A binder at this site has to cover exposed hydrophobic side chains while accommodating the acidic groups that lie among them. The site belongs to a SUF system FeS cluster assembly protein from the Terrabacteria group, and the binder is a 94-residue minibinder. All structures and binding effects described here come from computation, not experiment.

Target sequence: MDLKTLYRSVIMDHYKNPKNKGLINDDSYLTVHLNNPTCGDDLIVQLLIKDSKIIDLKQQGKGCSICCASASVASELLKNKDIFEAKELIQTFYDMLTGEEIKDKSVLEDALAFEGVGQFPARIKCATLAWKAYEKGLNPLEGEQNNE

Starting binder: DLFALIRFVVEEGKKDEALEEEILRQLRRYSFRMRKALIQLIELAEGARSAEERALAEEMYRALLEAAERGEEPDTERVEELREEARRAARRRQ

The predicted pose of the binder on its target:
């Protein structure tokens, strides 16, 4: 038994038993819809942010097991984080997948299971879709203002 | 009991598919860091071919059991030290 077996088990668990799945009909939530037309992944996420803290996250979508598991992992990791810490975690996840040097990968918890996906460019898009959707929800005005 | 299953692997140096599935199921109760450390212990135990290597596996087993009993995260620096020593022991027997 090796780390590859553990990583597959983590991904399968999140795919079969997704965290924070299901959308809520509540106007206080921000809603972001993204898709990946190349592989057919389609994802809606919701964020409840108060006082710079992520109080709740929701996700609902369809697609490959990597996309669905990654959405579950992202929702679990980012929930209850300060928005600046969440943005740092998102960037760390991108850096892991692109092979950038990372000081401490352990902050990613279950997201470490996706480390091997970085060798396959098409799978990178599947793995990052939920993280990009949450990132967009964290930066609805800042992204527009900080587009330098 | 997860640690009873892992002790069996440490003592026998291998496991069948049914035991692996049960270990993975029970690992879900633990943090990712503890799950990773326990998988590294199992990998070390399955690769051990000398008494020195088995003693290192047993030392790691006791360290992880202690952390789990106290509800603490594993000492990852100690785990890596034991893994490196086991790799050196494996090279010495070749």
């Amino acid at each position: 038994m090796d780390l590859k077996t553990l990583y597959r088990s983590v991904i399968m668990d999140h795919y079969k038993n997704p965290k924070n799945k299901g959308l809520i009909n509540d106007d206080s939530y921000l809603t972001v819809h993204l898709n990946n037309p190349t592989c057919g992944d389609d994802l809606i996420v919701q964020l409840l942010i108060k006082d710079s803290k992520i109080i709740d996250l929701k996700q609902q979508g369809k697609g490959c097991s990597i996309c669905c598991a990654s959405a579950s992992v992202a929702s679990e990791l980012l929930k209850n984080k300060d928005i600046f810490e969440a943005k740092e975690l998102i960037q760390t996840f991108y850096d892991m997948l692109t092979g950038e040097e990372i000081k401490d990968k352990s902050v990613l918890e279950d997201a470490l299971a996706f480390e091997g996906v970085g060798q396959f460019p098409a799978r990178i898009k599947c793995a990052t879709l939920a993280w990009k959707a949450y990132e967009k929800g964290l930066n609805p005005l800042e992204g527009e203002q900080n587009n330098e | 009991d997860l640690f009873a299953l892992i002790r069996f692997v440490v003592e026998e140096g291998k496991k069948d598919e049914a035991l692996e599935e049960e270990i993975l199921r029970q690992l879900r109760r633990y943090s990712f860091r503890m799950r990773k450390a326990l998988i590294q212990l199992i990998e070390l135990a399955e690769g051990a071919r000398s008494a020195e290597e088995r003693a290192l596996a047993e030392e790691m087993y006791r360290a992880l059991l202690e952390a789990a009993e106290r509800g603490e995260e594993p000492d990852t620096e100690r785990v890596e030290e034991l893994r490196e020593e086991a790799r050196r022991a494996a090279r010495r027997r070749q």

In the starting model, the binder's second and third helices gather around target M1, L3 and L6, while its arginines pair with target D13, E109 and D110. Each design is compared with the baseline, the best sequence so far, which is initially the starting binder.

Judged against the baseline, F to M at position 32 confers greatly improved predicted binding. In the binder's third helix, F32 lies against target L6, Y7, E109, D110 and L112. M32 keeps the contacts with E109 and L112 and adds a backbone hydrogen bond to E109, while binder L24 gains contact with target S9. A flexible chain may let the helix settle better than a rigid ring does, even though it touches less of the target. M32 is carried forward.

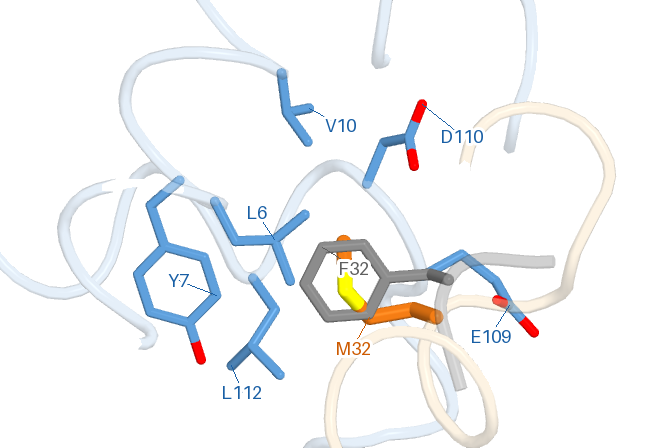
F to M at position 32, with the old side chain gray, the new one orange, and target residues including E109 and L112 blue. Here and below, any dashes link polar atoms that lie close in one sampled model; the text goes by what most predictions agree on, which may be fewer bonds.

Relative to the new baseline, K to F at position 36 makes the predicted interaction much weaker. K36, in the third helix, rests against target L3 and L112, but the variant cannot be placed reliably on the target. Lysine has a slender hydrocarbon stem, and a broad ring may not fit the same space.

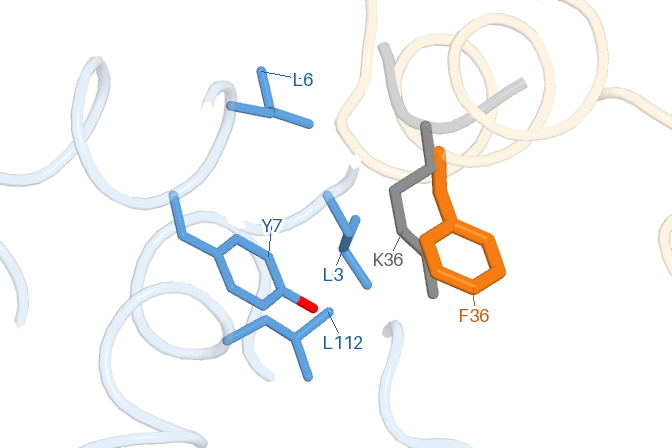
K to F at position 36, beside target L3, L6, Y7 and L112.

For E to M at position 20, the prediction is reduced binding. Both side chains touch target M1 from the second helix, so the contacts do not explain the loss. E20 stays.

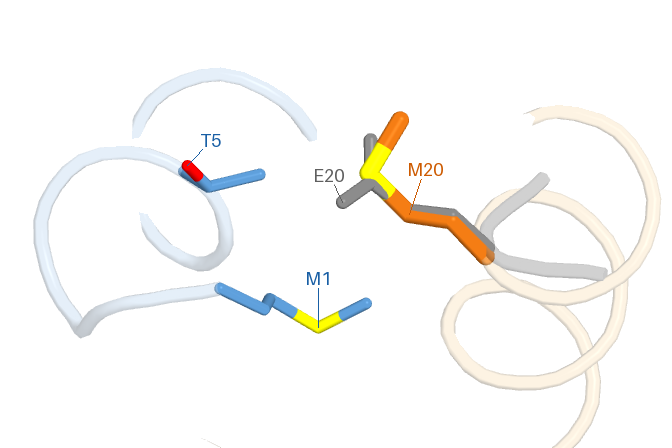
E to M at position 20, with target M1 and T5.

With R to N at position 33 and I to L at position 39, the modelled interaction suffers greatly. Both lie in the third helix. In the baseline, R33 forms a salt bridge with target D104 and touches S106, while I39 nestles among target M1, D2, L3 and L6. Asparagine gives up charge and reach, and leucine moves the side chain's branch point. The variant has no dependable binding geometry, and either substitution could be responsible.

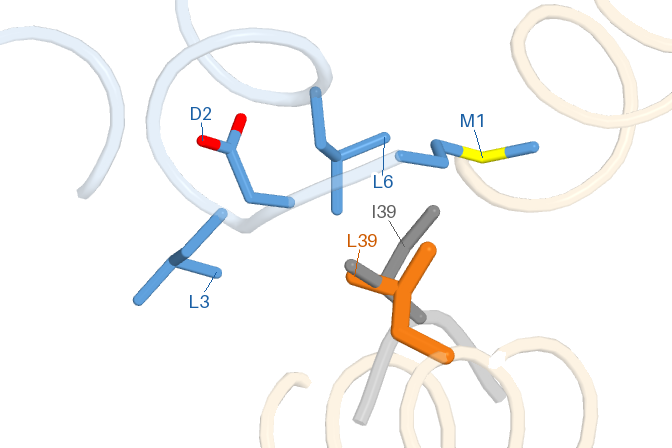
I to L at position 39, among target M1, D2, L3 and L6.

The design with R to Y at position 35 and E to F at position 46 is predicted to be far worse than the baseline. From the third helix, R35 lies against target L6 and pairs with D110, while binder E46 hydrogen bonds to the backbone of target M1. Tyrosine cannot supply the positive charge, nor phenylalanine the hydrogen bond. Either loss could matter, though the variant's placement is too uncertain to tell.

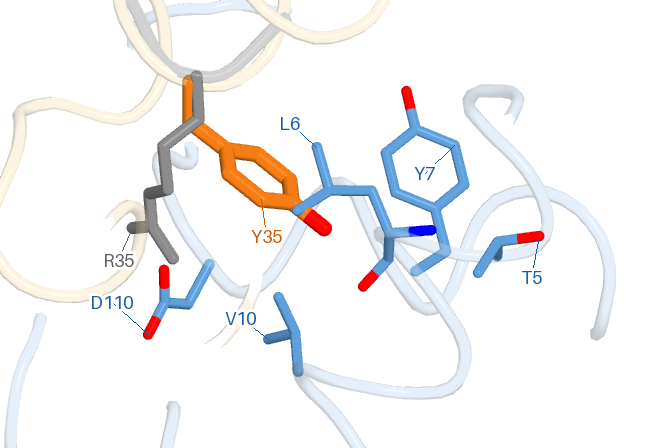
R to Y at position 35, overlaid on the baseline pose near target L6 and D110.

Computed against the baseline, I to W at position 23 is strongly negative for binding. I23, in the second helix, is one of the side chains surrounding target M1. No trustworthy arrangement emerges with tryptophan, whose much larger ring plausibly crowds that methionine.

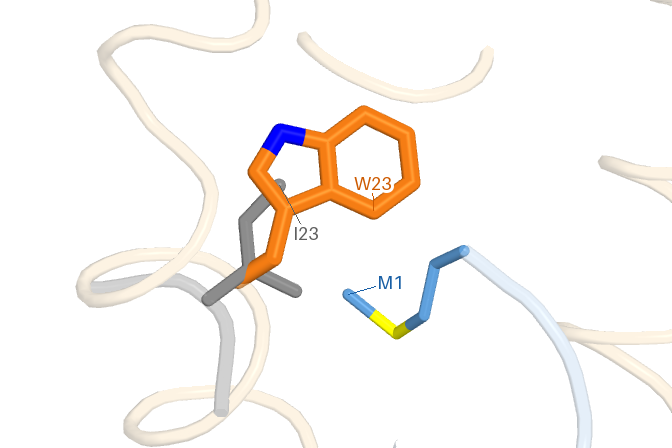
I to W at position 23, next to target M1.

Judged against the baseline, R to M at position 28 confers greatly diminished predicted binding. R28 reaches from the second helix to form a salt bridge with target D13. M28 touches target S9, V10 and D13, but cannot pair with the charge. Elsewhere, binder L24 loses contact with target S9, binder M32 loses its hydrogen bond to target E109, and binder R33 loses its bridge to target D104. The charge pair at position 28 may therefore help hold the wider interface in register.

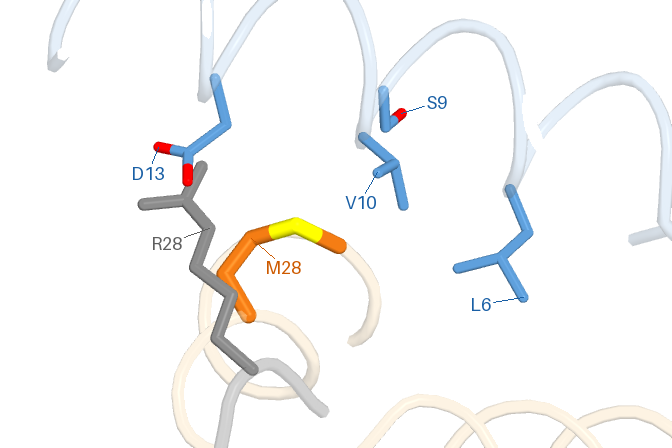
R to M at position 28, with target L6, S9, V10 and D13.

Relative to the baseline, R to F at position 28 with I to E at position 39 makes the expected interaction much weaker. The model finds no convincing fit for this design. Phenylalanine cannot form the bridge to target D13, and glutamate would put a negative charge beside target L3, L6 and the acidic D2. Both are plausible penalties, but their shares are unknown.

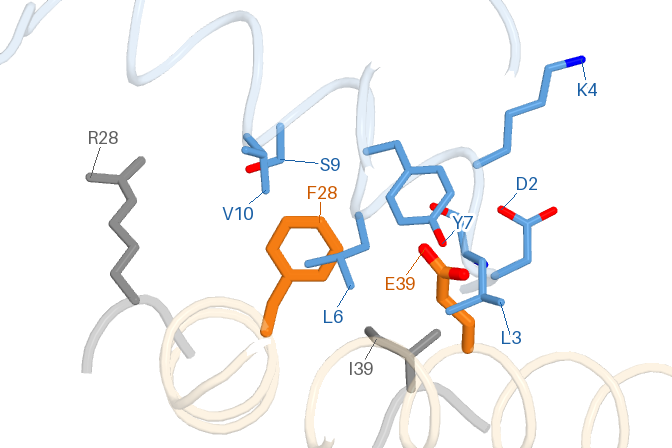
R to F at position 28 and I to E at position 39, overlaid on the baseline pose with target D2, L3, L6 and V10.

For E to K at position 20 with M to I at position 32, the prediction is sharply reduced binding. The first substitution reverses a charge beside target M1. The second puts a shorter, branched side chain where methionine meets target E109 and L112. With no reliable structure for the variant, neither can be singled out.

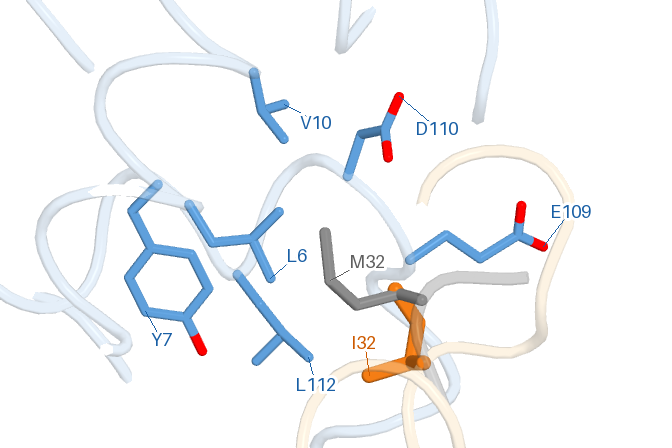
M to I at position 32, with target Y7, E109, D110 and L112.

With R to N at position 33 and R to V at position 35, the modelled interaction suffers greatly. These substitutions remove the binder's partners for target D104 and D110, and the new contacts cannot be assigned with confidence. The result suggests that this acidic stretch needs long, positively charged side chains opposite it, although neither arginine is tested alone.

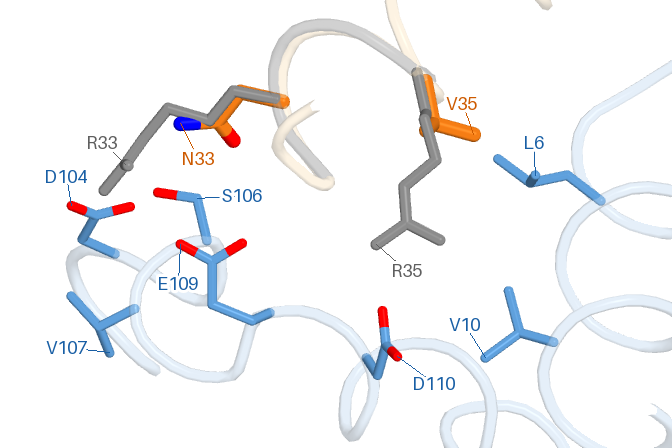
R to N at position 33 and R to V at position 35, overlaid on the baseline pose near target D104, S106 and D110.

The design with E to F at position 20 is predicted to be worse than the baseline. F20 still touches target M1, but binder K15 no longer does. Since methionine also falls short here, extra hydrophobicity appears unhelpful, and glutamate may contribute through solvation or electrostatics.

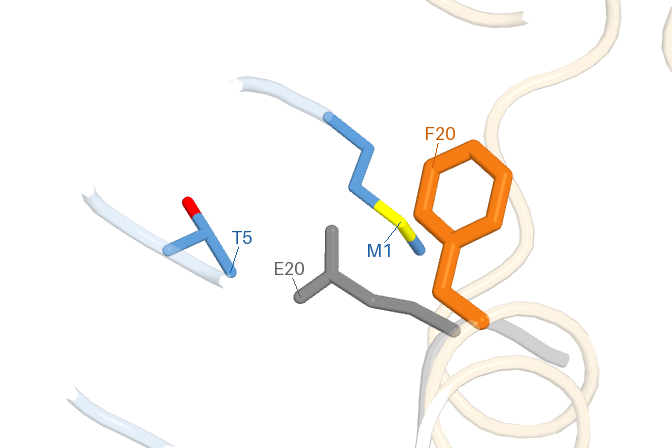
E to F at position 20, with target M1 and T5.

Computed against the baseline, L to Q at position 24 with K to L at position 36 is strongly negative for binding. L24, in the second helix, covers target M1, L6 and S9, while binder K36 meets target L3 and L112. How the variant would sit is unresolved. Burying glutamine's polar amide could be costly, but leucine at position 36 may also contribute.

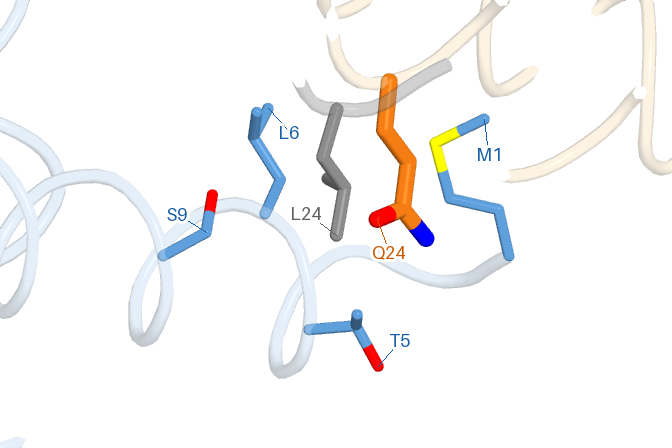
L to Q at position 24, facing target M1, T5, L6 and S9.

Judged against the baseline, M to F at position 32 with I to V at position 39 confers diminished predicted binding. F32 touches target Y7, E109 and L112 but lacks the backbone hydrogen bond to E109. The smaller V39 reaches the same target residues as isoleucine. The loss agrees with the earlier preference for M32, though valine's own effect is not isolated. The baseline still carries only the substitution to M32.

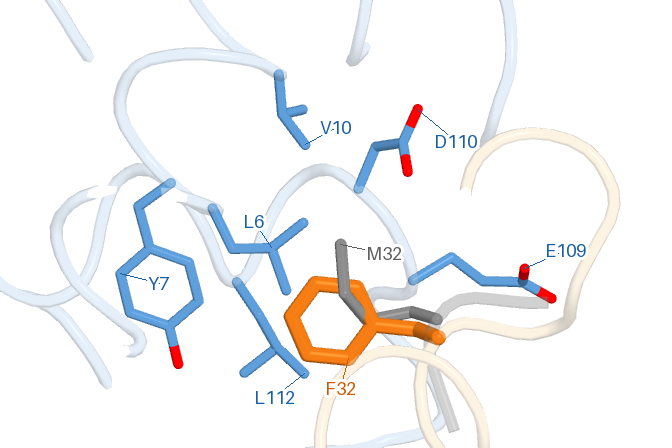
M to F at position 32, with target Y7, E109 and L112.

Relative to the baseline, S to R at position 31 with K to V at position 36 makes the predicted interaction stronger. S31, in the loop before the third helix, only grazes target E109, whereas R31 forms a salt bridge with it. Binder V36 keeps contact with target L3 but gives up L112. Meanwhile, binder M32 gains target V10 and loses its hydrogen bond to E109, and binder E43 gains a hydrogen bond to the backbone of target L3. The new charge pair is an appealing explanation, but the substitutions cannot be credited separately. Both are carried forward.

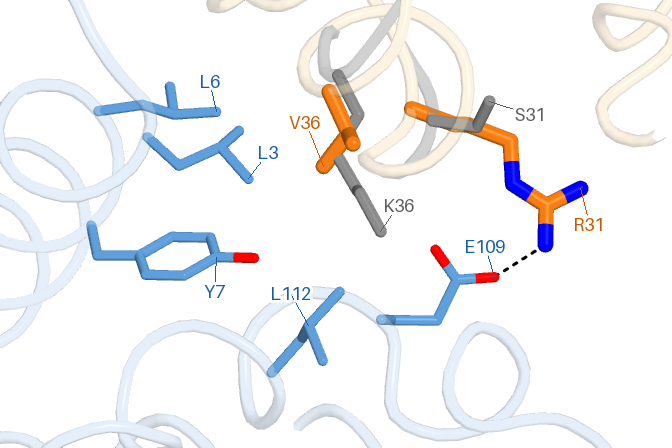
S to R at position 31 and K to V at position 36, with target L3, E109 and L112.

For K to L at position 15, the prediction is enhanced binding over this updated baseline. Both side chains touch target M1 from a binder loop, but leucine probably gives methionine a better nonpolar neighbor, with no charge to keep solvated. Farther away, binder R31 adds close contact with target E109, and binder M32 regains its backbone hydrogen bond to E109 while leaving target V10. L15 is kept.

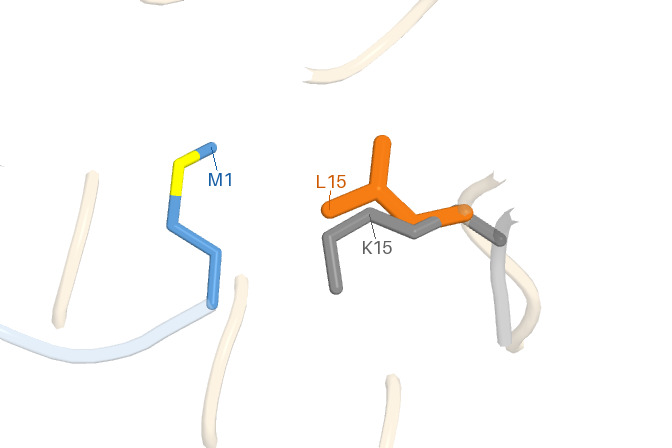
K to L at position 15, beside target M1.

The best design overall combines L15, R31, M32 and V36. It is predicted to bind far better than the starting binder, and its interface is modelled with confidence.

Final binder: DLFALIRFVVEEGKLDEALEEEILRQLRRYRMRMRVALIQLIELAEGARSAEERALAEEMYRALLEAAERGEEPDTERVEELREEARRAARRRQ

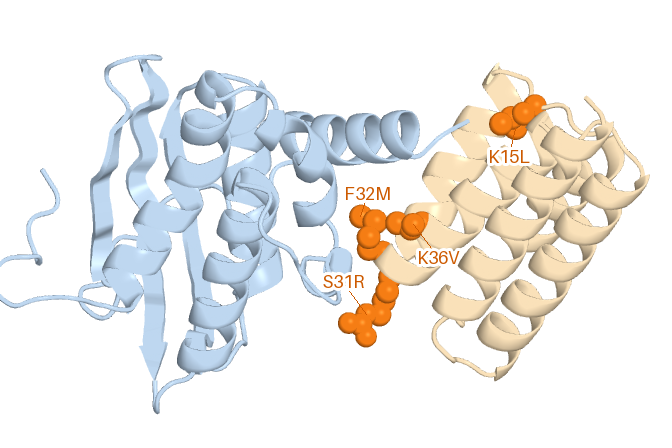
The whole final complex, with the target pale blue, the binder pale orange, and side chains that differ from the start as orange spheres.

The predictions favor a binder that wraps the target's N-terminal residues in aliphatic side chains. Binder L15, I23, L24, I39 and I42 surround target M1, with L24 and I39 also covering target L6, and V36 and I39 meeting target L3. Binder E43 and E46 hydrogen bond to the nearby target backbone, although E43 sits close to the like charge of target D2. At binder position 20, glutamate is preferred to methionine or phenylalanine.

Opposite the acidic residues, the predictions favor arginine: binder R28, R31, R33 and R35 pair with target D13, E109, D104 and D110, respectively, and the evidence is most direct for R28. In their midst, position 32 does best with a flexible methionine against target E109 and L112. The substitutions to avoid are aromatic rings at binder positions 23, 32 and 36 and removal of the charge at 28. On the less direct evidence of paired substitutions, the predictions also discourage polar residues at 24 and 39 and the loss of R33, R35 or E46.